Designing a minibinder against a Vibrionaceae NTP pyrophosphohydrolase

This site on an NTP pyrophosphohydrolase from Vibrionaceae poses a problem of mixed chemistry. Acidic side chains crowd one region, while loops elsewhere present nonpolar groups among small polar ones. A binder must compensate for the water it strips from the charges while also fitting the shape of the loops.

Target sequence: MQHFKGCKLVVHCNEQILTYKRDNISSISYPNCWDLPGGGREGNETPEDCALRELKEEFGIELCPSRIHYKQKVESHTGFGCAYFLAVTITESELREIQFGDEGQYWKLMDIETYLALPDAVPSNQQRIRGYLNL

Starting binder, 70 residues: SLLEMKIRRARLWLQYSQNMHARESRRQREAAAAGDSGEKQDRIRRRREAFRDDAAEFAEILAELLALQQ

This is the structural model for those sequences.
């Protein structure tokens, strides 16, 4: 199994992406920043299982790995080790099933252009989206 | 220098991982006392273990980097 520390997932719904606002707690990384679904690897998860587990835990959306249509190995945001950046597309019906979890303040569907222009987004996410979309 | 910057990053992520491990350890005790669902308690336990493992890994990275300063 390939070593990696964690994952982030671009969740498309039509022309928008699913985002959430990180808690405003000084003890966490990137407090009060706009982030994408994702998190740290648990056990021997594949990158797909990691991303989809986080999506289910934080947003209540359950998808199978075949729904992933983009997967890129990237440097971990810590500067040590690797992570994965992935993408899926969901339907409006699946979006309506969201049950937002305990991590973060609230979620939002956001235009990609808006997300890329935010001064308070997690910067590695913005860089990785630009790479993913060839911008 | 690059080595000094890597040492500083490793120290910060080690401290962060240790702090998060302590936070999740408290959350685990609170969830048990509150009688929270087994699924929620398992999620907290997995997070606690992940931060413990991260802390161990950053401690090893830091030790290796400090050895290079010698």
């Amino acid at each position: 199994m390939q070593h990696f520390k964690g994952c982030k997932l671009v969740v498309h719904c039509n022309e928008q992406i699913l985002t959430y606002k990180r808690d405003n707690i000084s003890s966490i990384s990137y407090p009060n920043c706009w982030d994408l679904p994702g998190g740290g690897r648990e056990g021997n998860e594949t990158p797909e299982d990691c991303a989809l587990r986080e999506l289910k835990e934080e947003f209540g959306i359950e998808l199978c790995p075949s729904r992933i249509h983009y997967k890129q190995k990237v440097e971990s945001h810590t500067g040590f080790g690797c992570a994965y950046f992935l993408a899926v597309t969901i339907t409006e019906s699946e979006l309506r099933e969201i049950q937002f979890g305990d991590e973060g303040q609230y979620w939002k569907l956001m235009d990609i252009e808006t997300y890329l222009a935010l001064p308070d987004a997690v910067p590695s996410n913005q860089q990785r989206i630009r790479g993913y979309l060839n911008l | 220098s690059l080595l000094e910057m890597k040492i500083r990053r490793a120290r910060l992520w080690l401290q962060y991982s240790q702090n998060m491990h302590a936070r999740e350890s408290r959350r685990q005790r609170e969830a048990a006392a509150a009688g929270d669902s087994g699924e929620k308690q398992d999620r907290i336990r997995r997070r606690r273990e992940a931060f413990r493992d991260d802390a161990a890994e950053f401690a090893e990275i830091l030790a290796e980097l400090l050895a290079l300063q010698q």

All complexes described here are modeled, and the binding outcomes are predictions drawn from them, not measurements.

At the start, the binder's first helix lies against target Ile28, Ser29, His77, Thr78 and Phe80. Its second helix reaches from the acidic region to Phe80. Each mutant is made from the best design so far, called the reference, and compared with it. Substitutions come in pairs, so their separate effects can only be inferred.

1. E39Y/A50R changes two residues of the second helix, neither in steady contact with the target. Built from the starting design, this mutant is predicted to be the stronger binder, and it becomes the reference. Tyr39 grazes target Glu57, and Arg50 rests against target Gly40. Removing a negative charge and adding a positive one probably suits this acidic neighborhood.

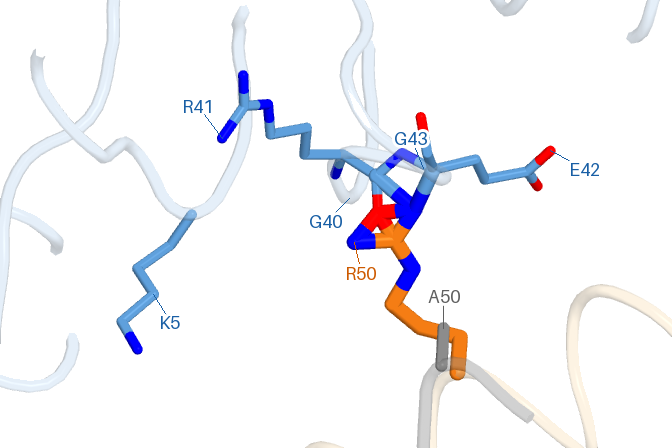
A50R near target Gly40, Arg41 and Glu42, with the old side chain gray, the new one orange and target residues blue. Only one of the repeated predictions is pictured each time, with dashes for its possible hydrogen bonds; the discussion ignores those that don't recur across predictions.

2. E24Y/R43I replaces Glu24, which has no steady partner from its place on the first helix, and Arg43 on the second, which touches target Glu57 and pairs with Asp102. Predicted binding surpasses that of the reference, and both substitutions are carried forward. Tyr24 hydrogen bonds to target Glu103, and Ile43 keeps the Glu57 contact. Binder Arg47 gains salt bridges to target Glu54 and Glu57, although binder Arg27 loses its bridge to Asp102 and Tyr16 its bond to the Ser29 backbone. The new polar contacts may outweigh those given up.

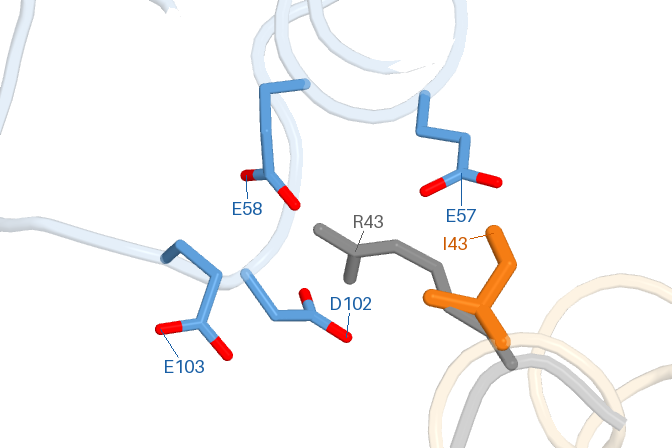
R43I beside target Glu57, Glu58, Asp102 and Glu103.

3. R47Q/R50S exchanges two arginines for neutral polar residues. Arg47 bridges to target Glu54, Glu57 and Glu103, while Arg50 touches Gly40 and pairs with Glu42. The mutant is a far weaker predicted hit than the reference. It cannot be placed reliably on the target, so its contacts are unknown. Glutamine and serine can donate hydrogen bonds, but presumably cannot replace positive charge among so many carboxylates.

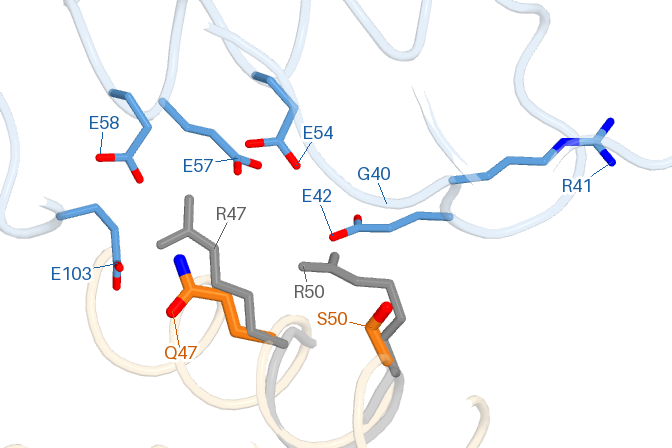
R47Q/R50S laid onto the earlier design's pose, near target Glu42, Glu54, Glu57 and Glu103.

4. W13N/R23M alters the first helix. Trp13 lies against target His77 and Thr78 and hydrogen bonds to the Thr78 backbone, while Arg23 skims target Asp23, Ile25 and Ile28. Made from the reference, this mutant is predicted to be much the weaker binder. No dependable binding geometry emerges. Loss of the broad indole surface, of a positive charge, or of both could be responsible.

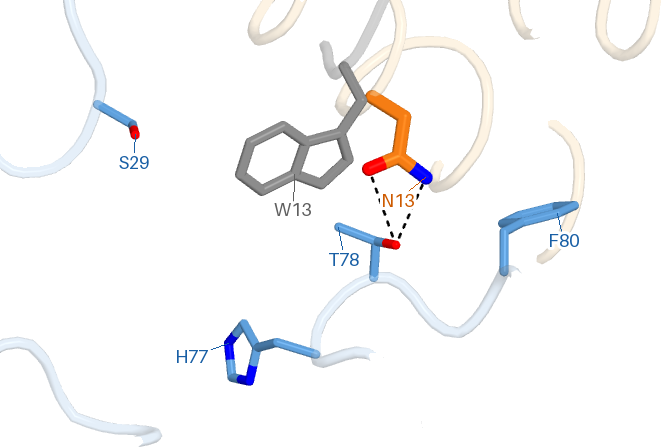
W13N with target Ser29, His77, Thr78 and Phe80.

5. Y16F/R50E takes the hydroxyl from Tyr16, which contacts target Ile28 and hydrogen bonds to Ser29, and reverses the charge facing target Glu42. Computed binding trails far behind that of the reference, and the modeled placement is uncertain. Charge reversal is the likelier cause, since phenylalanine preserves the ring whereas Glu50 would bring an acid toward other acids.

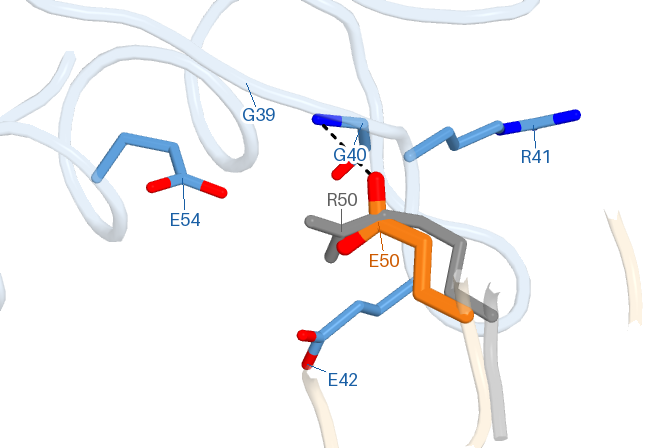
R50E near target Gly40, Glu42 and Glu54.

6. Y24H/R46H replaces Tyr24, the partner of target Glu103, and Arg46, which bridges to target Glu42 and Glu57 while lying near the like charge of Arg53. The result is a much weaker predicted hit, with no trustworthy orientation. Histidine is shorter than either residue and mostly uncharged at neutral pH, so it may sustain neither interaction.

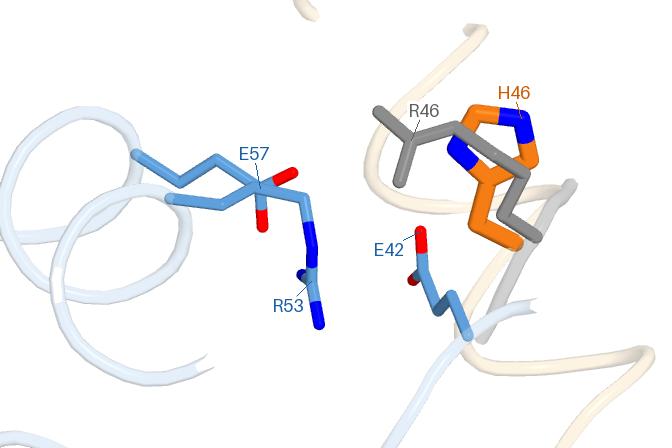
R46H with target Glu42, Arg53 and Glu57.

7. R47P/E57K removes Arg47 from its glutamate partners and reverses binder Glu57, which forms a salt bridge with target Lys5. Against the reference, this mutant is expected to be by far the weaker binder. Its position on the target is unresolved. Proline lacks the amide hydrogen that a helix uses and may distort the second helix, while Lys57 would face a like charge.

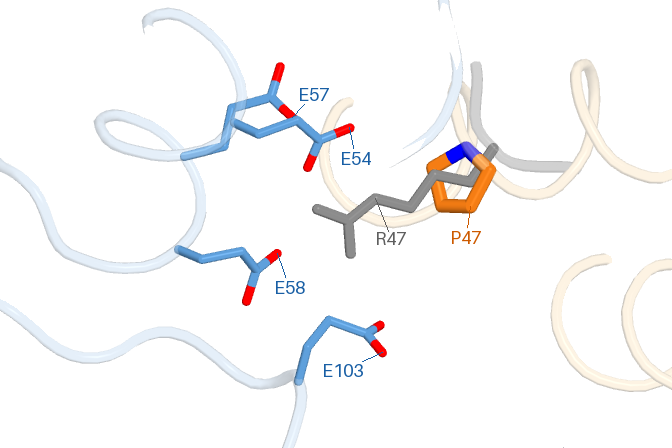
R47P laid onto the earlier design's pose, beside target Glu54, Glu57, Glu58 and Glu103.

8. R50V/E57R changes the binder residues paired with target Glu42 and Lys5, respectively. Predicted binding falls far short of the reference, again without a reliable complex. The binder's net charge becomes more positive here, which suggests that the location of each charge matters more than the total.

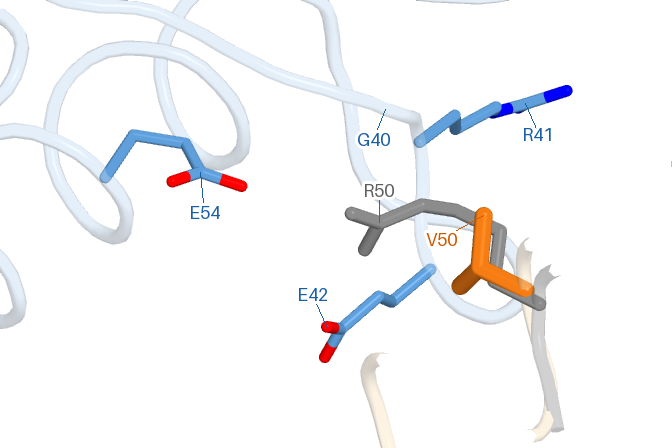
R50V laid onto the earlier design's pose, near target Gly40, Glu42 and Glu54.

9. R9T/R23V replaces Arg9, which lies against target Thr78 and Phe80, and Arg23, which lightly brushes the loop around target Ile25. This is a weaker predicted hit than the reference. Thr9 retains only Phe80, and Val23 has no steady partner, although binder Arg27 gains a bridge to target Asp23. Both new residues branch at the beta carbon, which may destabilize the first helix, and the lost charge may also count.

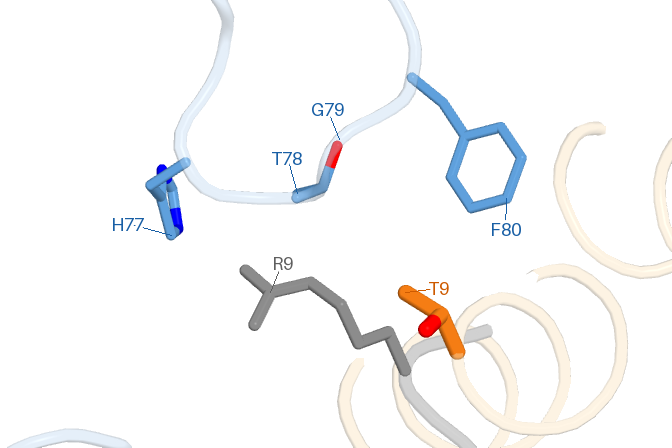
R9T beside target His77, Thr78, Gly79 and Phe80.

10. K6I/W13Q changes Lys6, at the fringe of target Phe80, and Trp13, against His77 and Thr78. The mutant is predicted to be neither stronger nor weaker, so the reference stays. Ile6 now meets Phe80, and Gln13 touches Thr78 and Phe80. Binder Phe58 and Leu65 lose contact with Thr78 and Phe80, respectively. New nonpolar contact from Ile6 may offset the missing indole; in this pairing, at least, tryptophan is replaceable.

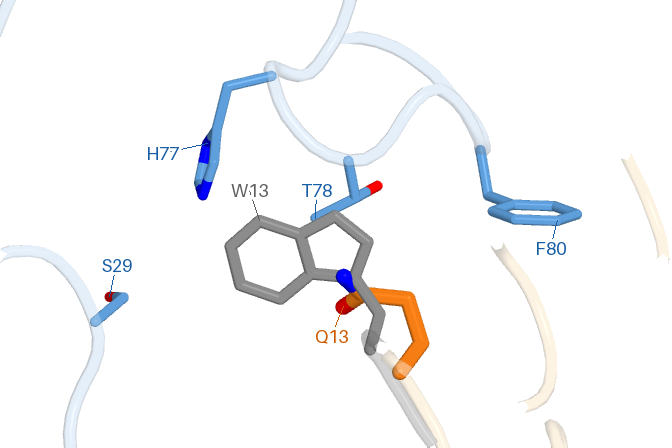
W13Q with target Ser29, His77, Thr78 and Phe80.

11. A10Y/W13S enlarges Ala10, which touches target Phe80, and shrinks Trp13 beside His77 and Thr78. Modeled binding trails that of the reference by a wide margin. Both new residues contact Phe80, but position 13 leaves His77 and Thr78, and binder Glu57 loses target Lys5. Serine may be too short to cover the loop, while the bulk of Tyr10 may shift the helices.

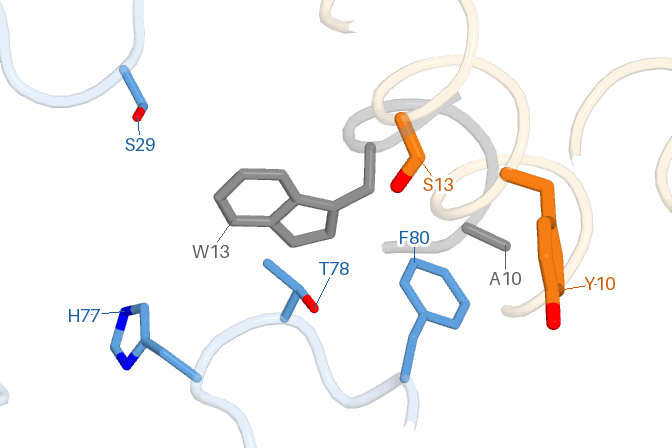
A10Y/W13S near target His77, Thr78 and Phe80.

12. A10M/F58N alters Ala10, next to target Phe80, and Phe58, which covers Thr78 and Phe80 from the second helix. The prediction is a far weaker hit than the reference. Met10 still reaches Phe80, but Asn58 makes no lasting contact, and binder Arg9 slips off Phe80. A small polar amide is probably a poor substitute for a ring on this surface, though crowding at position 10 could contribute.

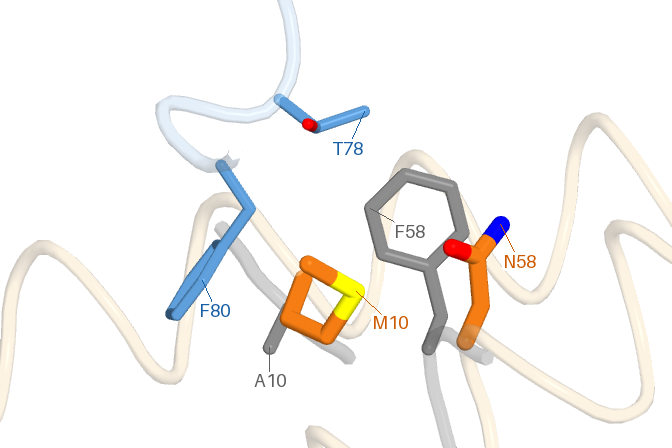
A10M/F58N with target Thr78 and Phe80.

13. I43V/L65E trims Ile43, against target Glu57, and puts a charge in place of Leu65, against Phe80. Built on the reference, the mutant is computed to be much the weaker binder. Val43 keeps its contact, whereas Glu65 hardly reaches Phe80 and binder Ala10 loses that ring. The likely cost lies at position 65, since a carboxylate prefers water to an aromatic face.

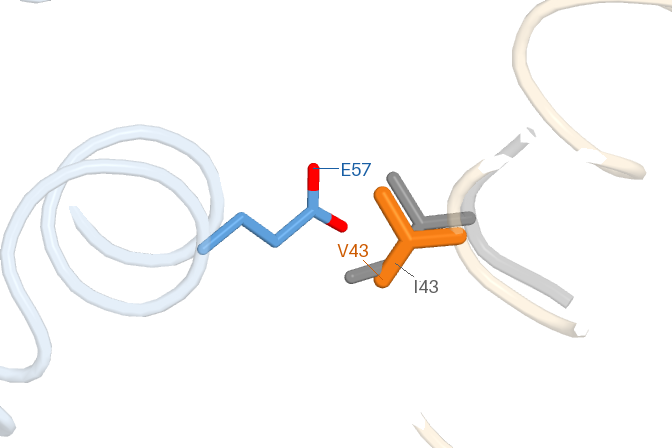
I43V beside target Glu57.

14. W13Y/Y39E gives a smaller ring to position 13, at target His77 and Thr78, and restores glutamate where Tyr39 grazes target Lys56 and Glu57. Predicted binding trails that of the reference. Tyr13 still touches His77 and Thr78 but lacks the backbone hydrogen bond, and Glu39 has no steady contact. The missing bond and the added negative charge are both plausible causes.

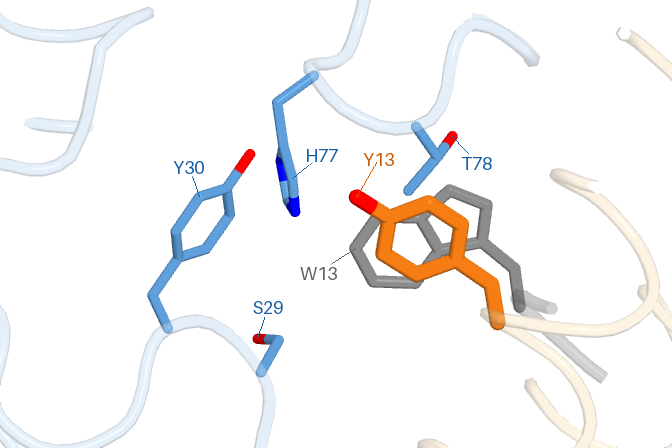
W13Y with target Ser29, Tyr30, His77 and Thr78.

15. R9N/Y16L replaces Arg9, on target Thr78 and Phe80, and Tyr16, which lies on Ile28 and Ser29 and hydrogen bonds to the latter. The mutant is a stronger predicted hit and becomes the reference. Asn9 keeps Phe80, and Leu16 keeps both loop contacts without the hydrogen bond. Binder Asn19 now bonds to the backbone of target Ser27, and binder Arg27 pairs with target Asp23. Leucine may fit this loop more snugly, but the added contacts also occur in mutants that fare poorly and cannot alone explain the gain.

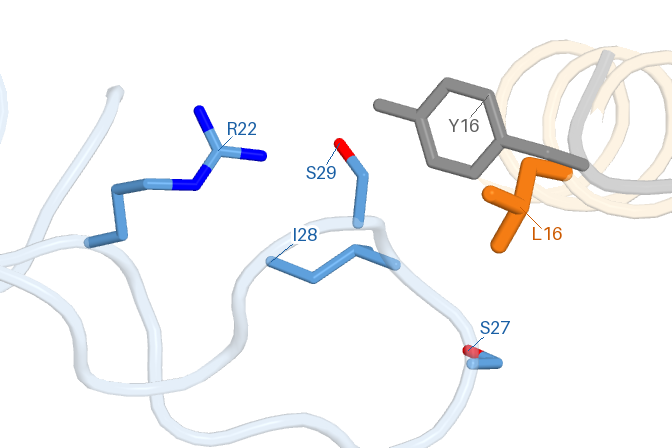
Y16L near target Ser27, Ile28 and Ser29.

16. R46Y/F58M changes Arg46, paired with target Glu42 and Glu57, and Phe58, over Thr78 and Phe80. Made from the new reference, it is predicted to be the weaker binder. The binder sits differently, with Tyr46 touching and hydrogen bonding to target Gln105 and Met58 out of steady contact. The new bond apparently does not repay the loss of anchors in both regions.

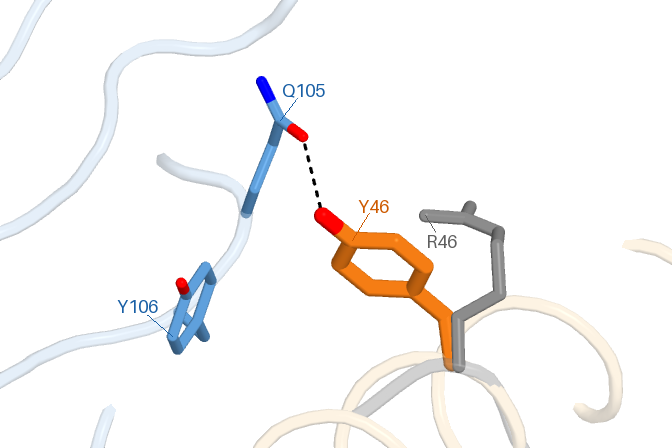
R46Y near target Gln105 and Tyr106, with the old binder laid onto the new pose.

17. W13M/L16Y replaces Trp13, now touching target Ser29, His77 and Thr78, and returns tyrosine to the position over Ile28 and Ser29. Computed binding falls far below that of the reference. Met13 holds only Thr78. Tyr16 keeps the loop contacts, but binder Asn19 loses its hydrogen bond, Phe58 leaves Thr78 and Leu65 leaves Phe80. Together, the substitutions seem to loosen the fit of both helices.

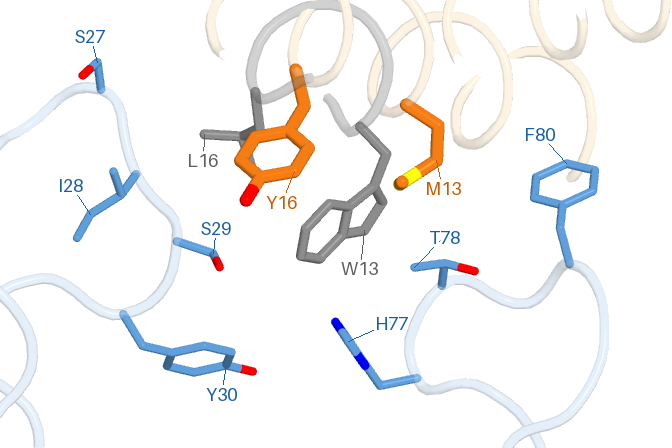
W13M/L16Y with target Ile28, Ser29, His77 and Thr78.

18. L16V/I43E shortens Leu16, on target Ile28 and Ser29, and makes an acid of Ile43, on target Glu57. This is a much weaker predicted hit than the reference. Val16 reaches only Ser29, Glu43 sits close to the like charge of target Glu57, and binder Arg27 loses its bridge to Asp23. Repulsion and poorer nonpolar contact probably combine.

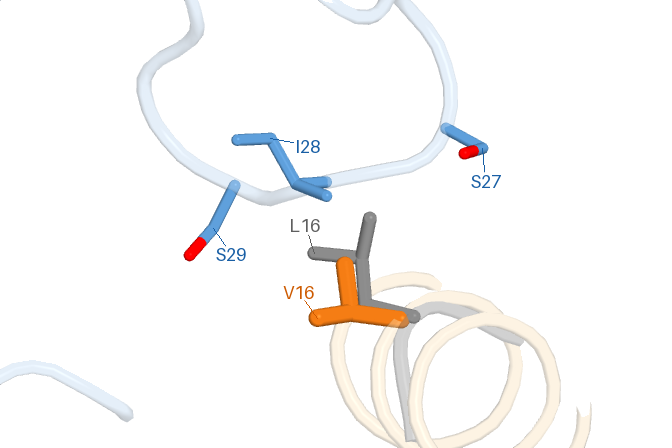
L16V beside target Ser27, Ile28 and Ser29.

19. L16H/D36S changes Leu16, against target Ile28 and Ser29, and Asp36, a binder loop residue with no steady partner. Built from the reference, the mutant is expected to be the weaker binder. His16 touches Ser29 but not Ile28, and Ser36 stays out of contact. As with valine at position 16, losing Ile28 is a likely explanation.

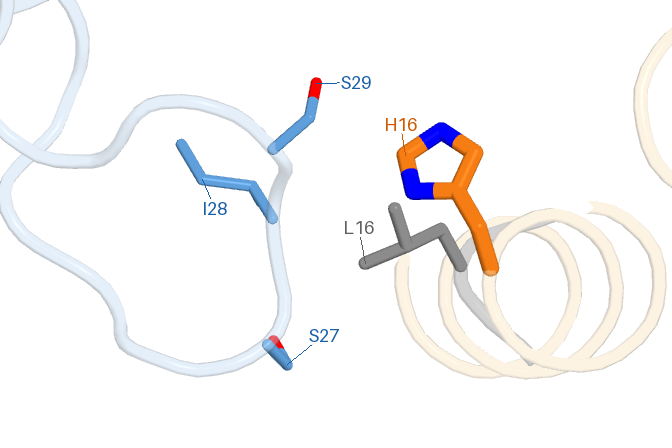
L16H beside target Ser27, Ile28 and Ser29.

The best design overall is mutant 15, which carries R9N/Y16L/E24Y/E39Y/R43I/A50R relative to the start. It is predicted to bind far better than the starting design, and its interface is modeled with confidence.

Final sequence: SLLEMKIRNARLWLQLSQNMHARYSRRQREAAAAGDSGYKQDIIRRRRERFRDDAAEFAEILAELLALQQ

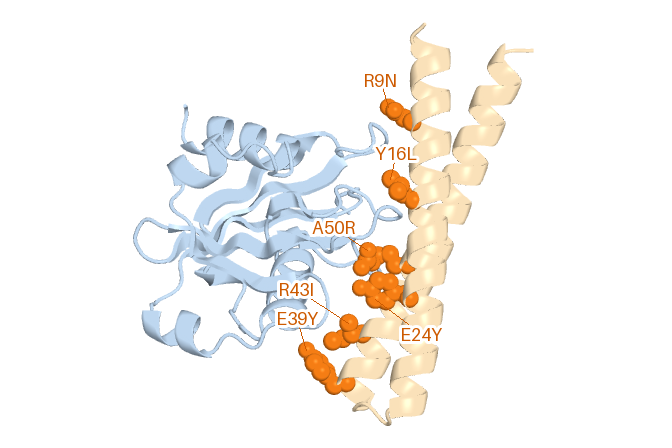
The whole final complex, with the target pale blue, the binder pale orange and side chains that differ from the start as orange spheres.

At the target's acidic region, the predictions favor long, positive side chains: binder Arg46, Arg47 and Arg50, which together engage target Glu42, Glu54, Glu57 and Glu103. Nearby, they favor uncharged Ile43 and a hydrogen bond donor with the reach of Tyr24. Binder Arg23 and Arg27 pair with target Asp23, while binder Glu57 supplies the opposite charge for target Lys5.

Along the target's less charged loops, the predictions favor fitted nonpolar surface. Binder Leu16 and Met20 cover Ile28, with Asn19 bonding to the neighboring backbone. Binder Trp13 spans Ser29, His77 and Thr78, and only glutamine, accompanied by Ile6, matches it among the replacements tried. Binder Ala10, Phe58, Ile61 and Leu65 surround Phe80, joined by Asn9. The changes to avoid, judging from these paired substitutions, are removal of the arginines at 46, 47 and 50, acids at 43 or 50, a positive charge at 57, polar residues at 58 or 65, proline within the second helix, and side chains at 16 that fail to reach Ile28.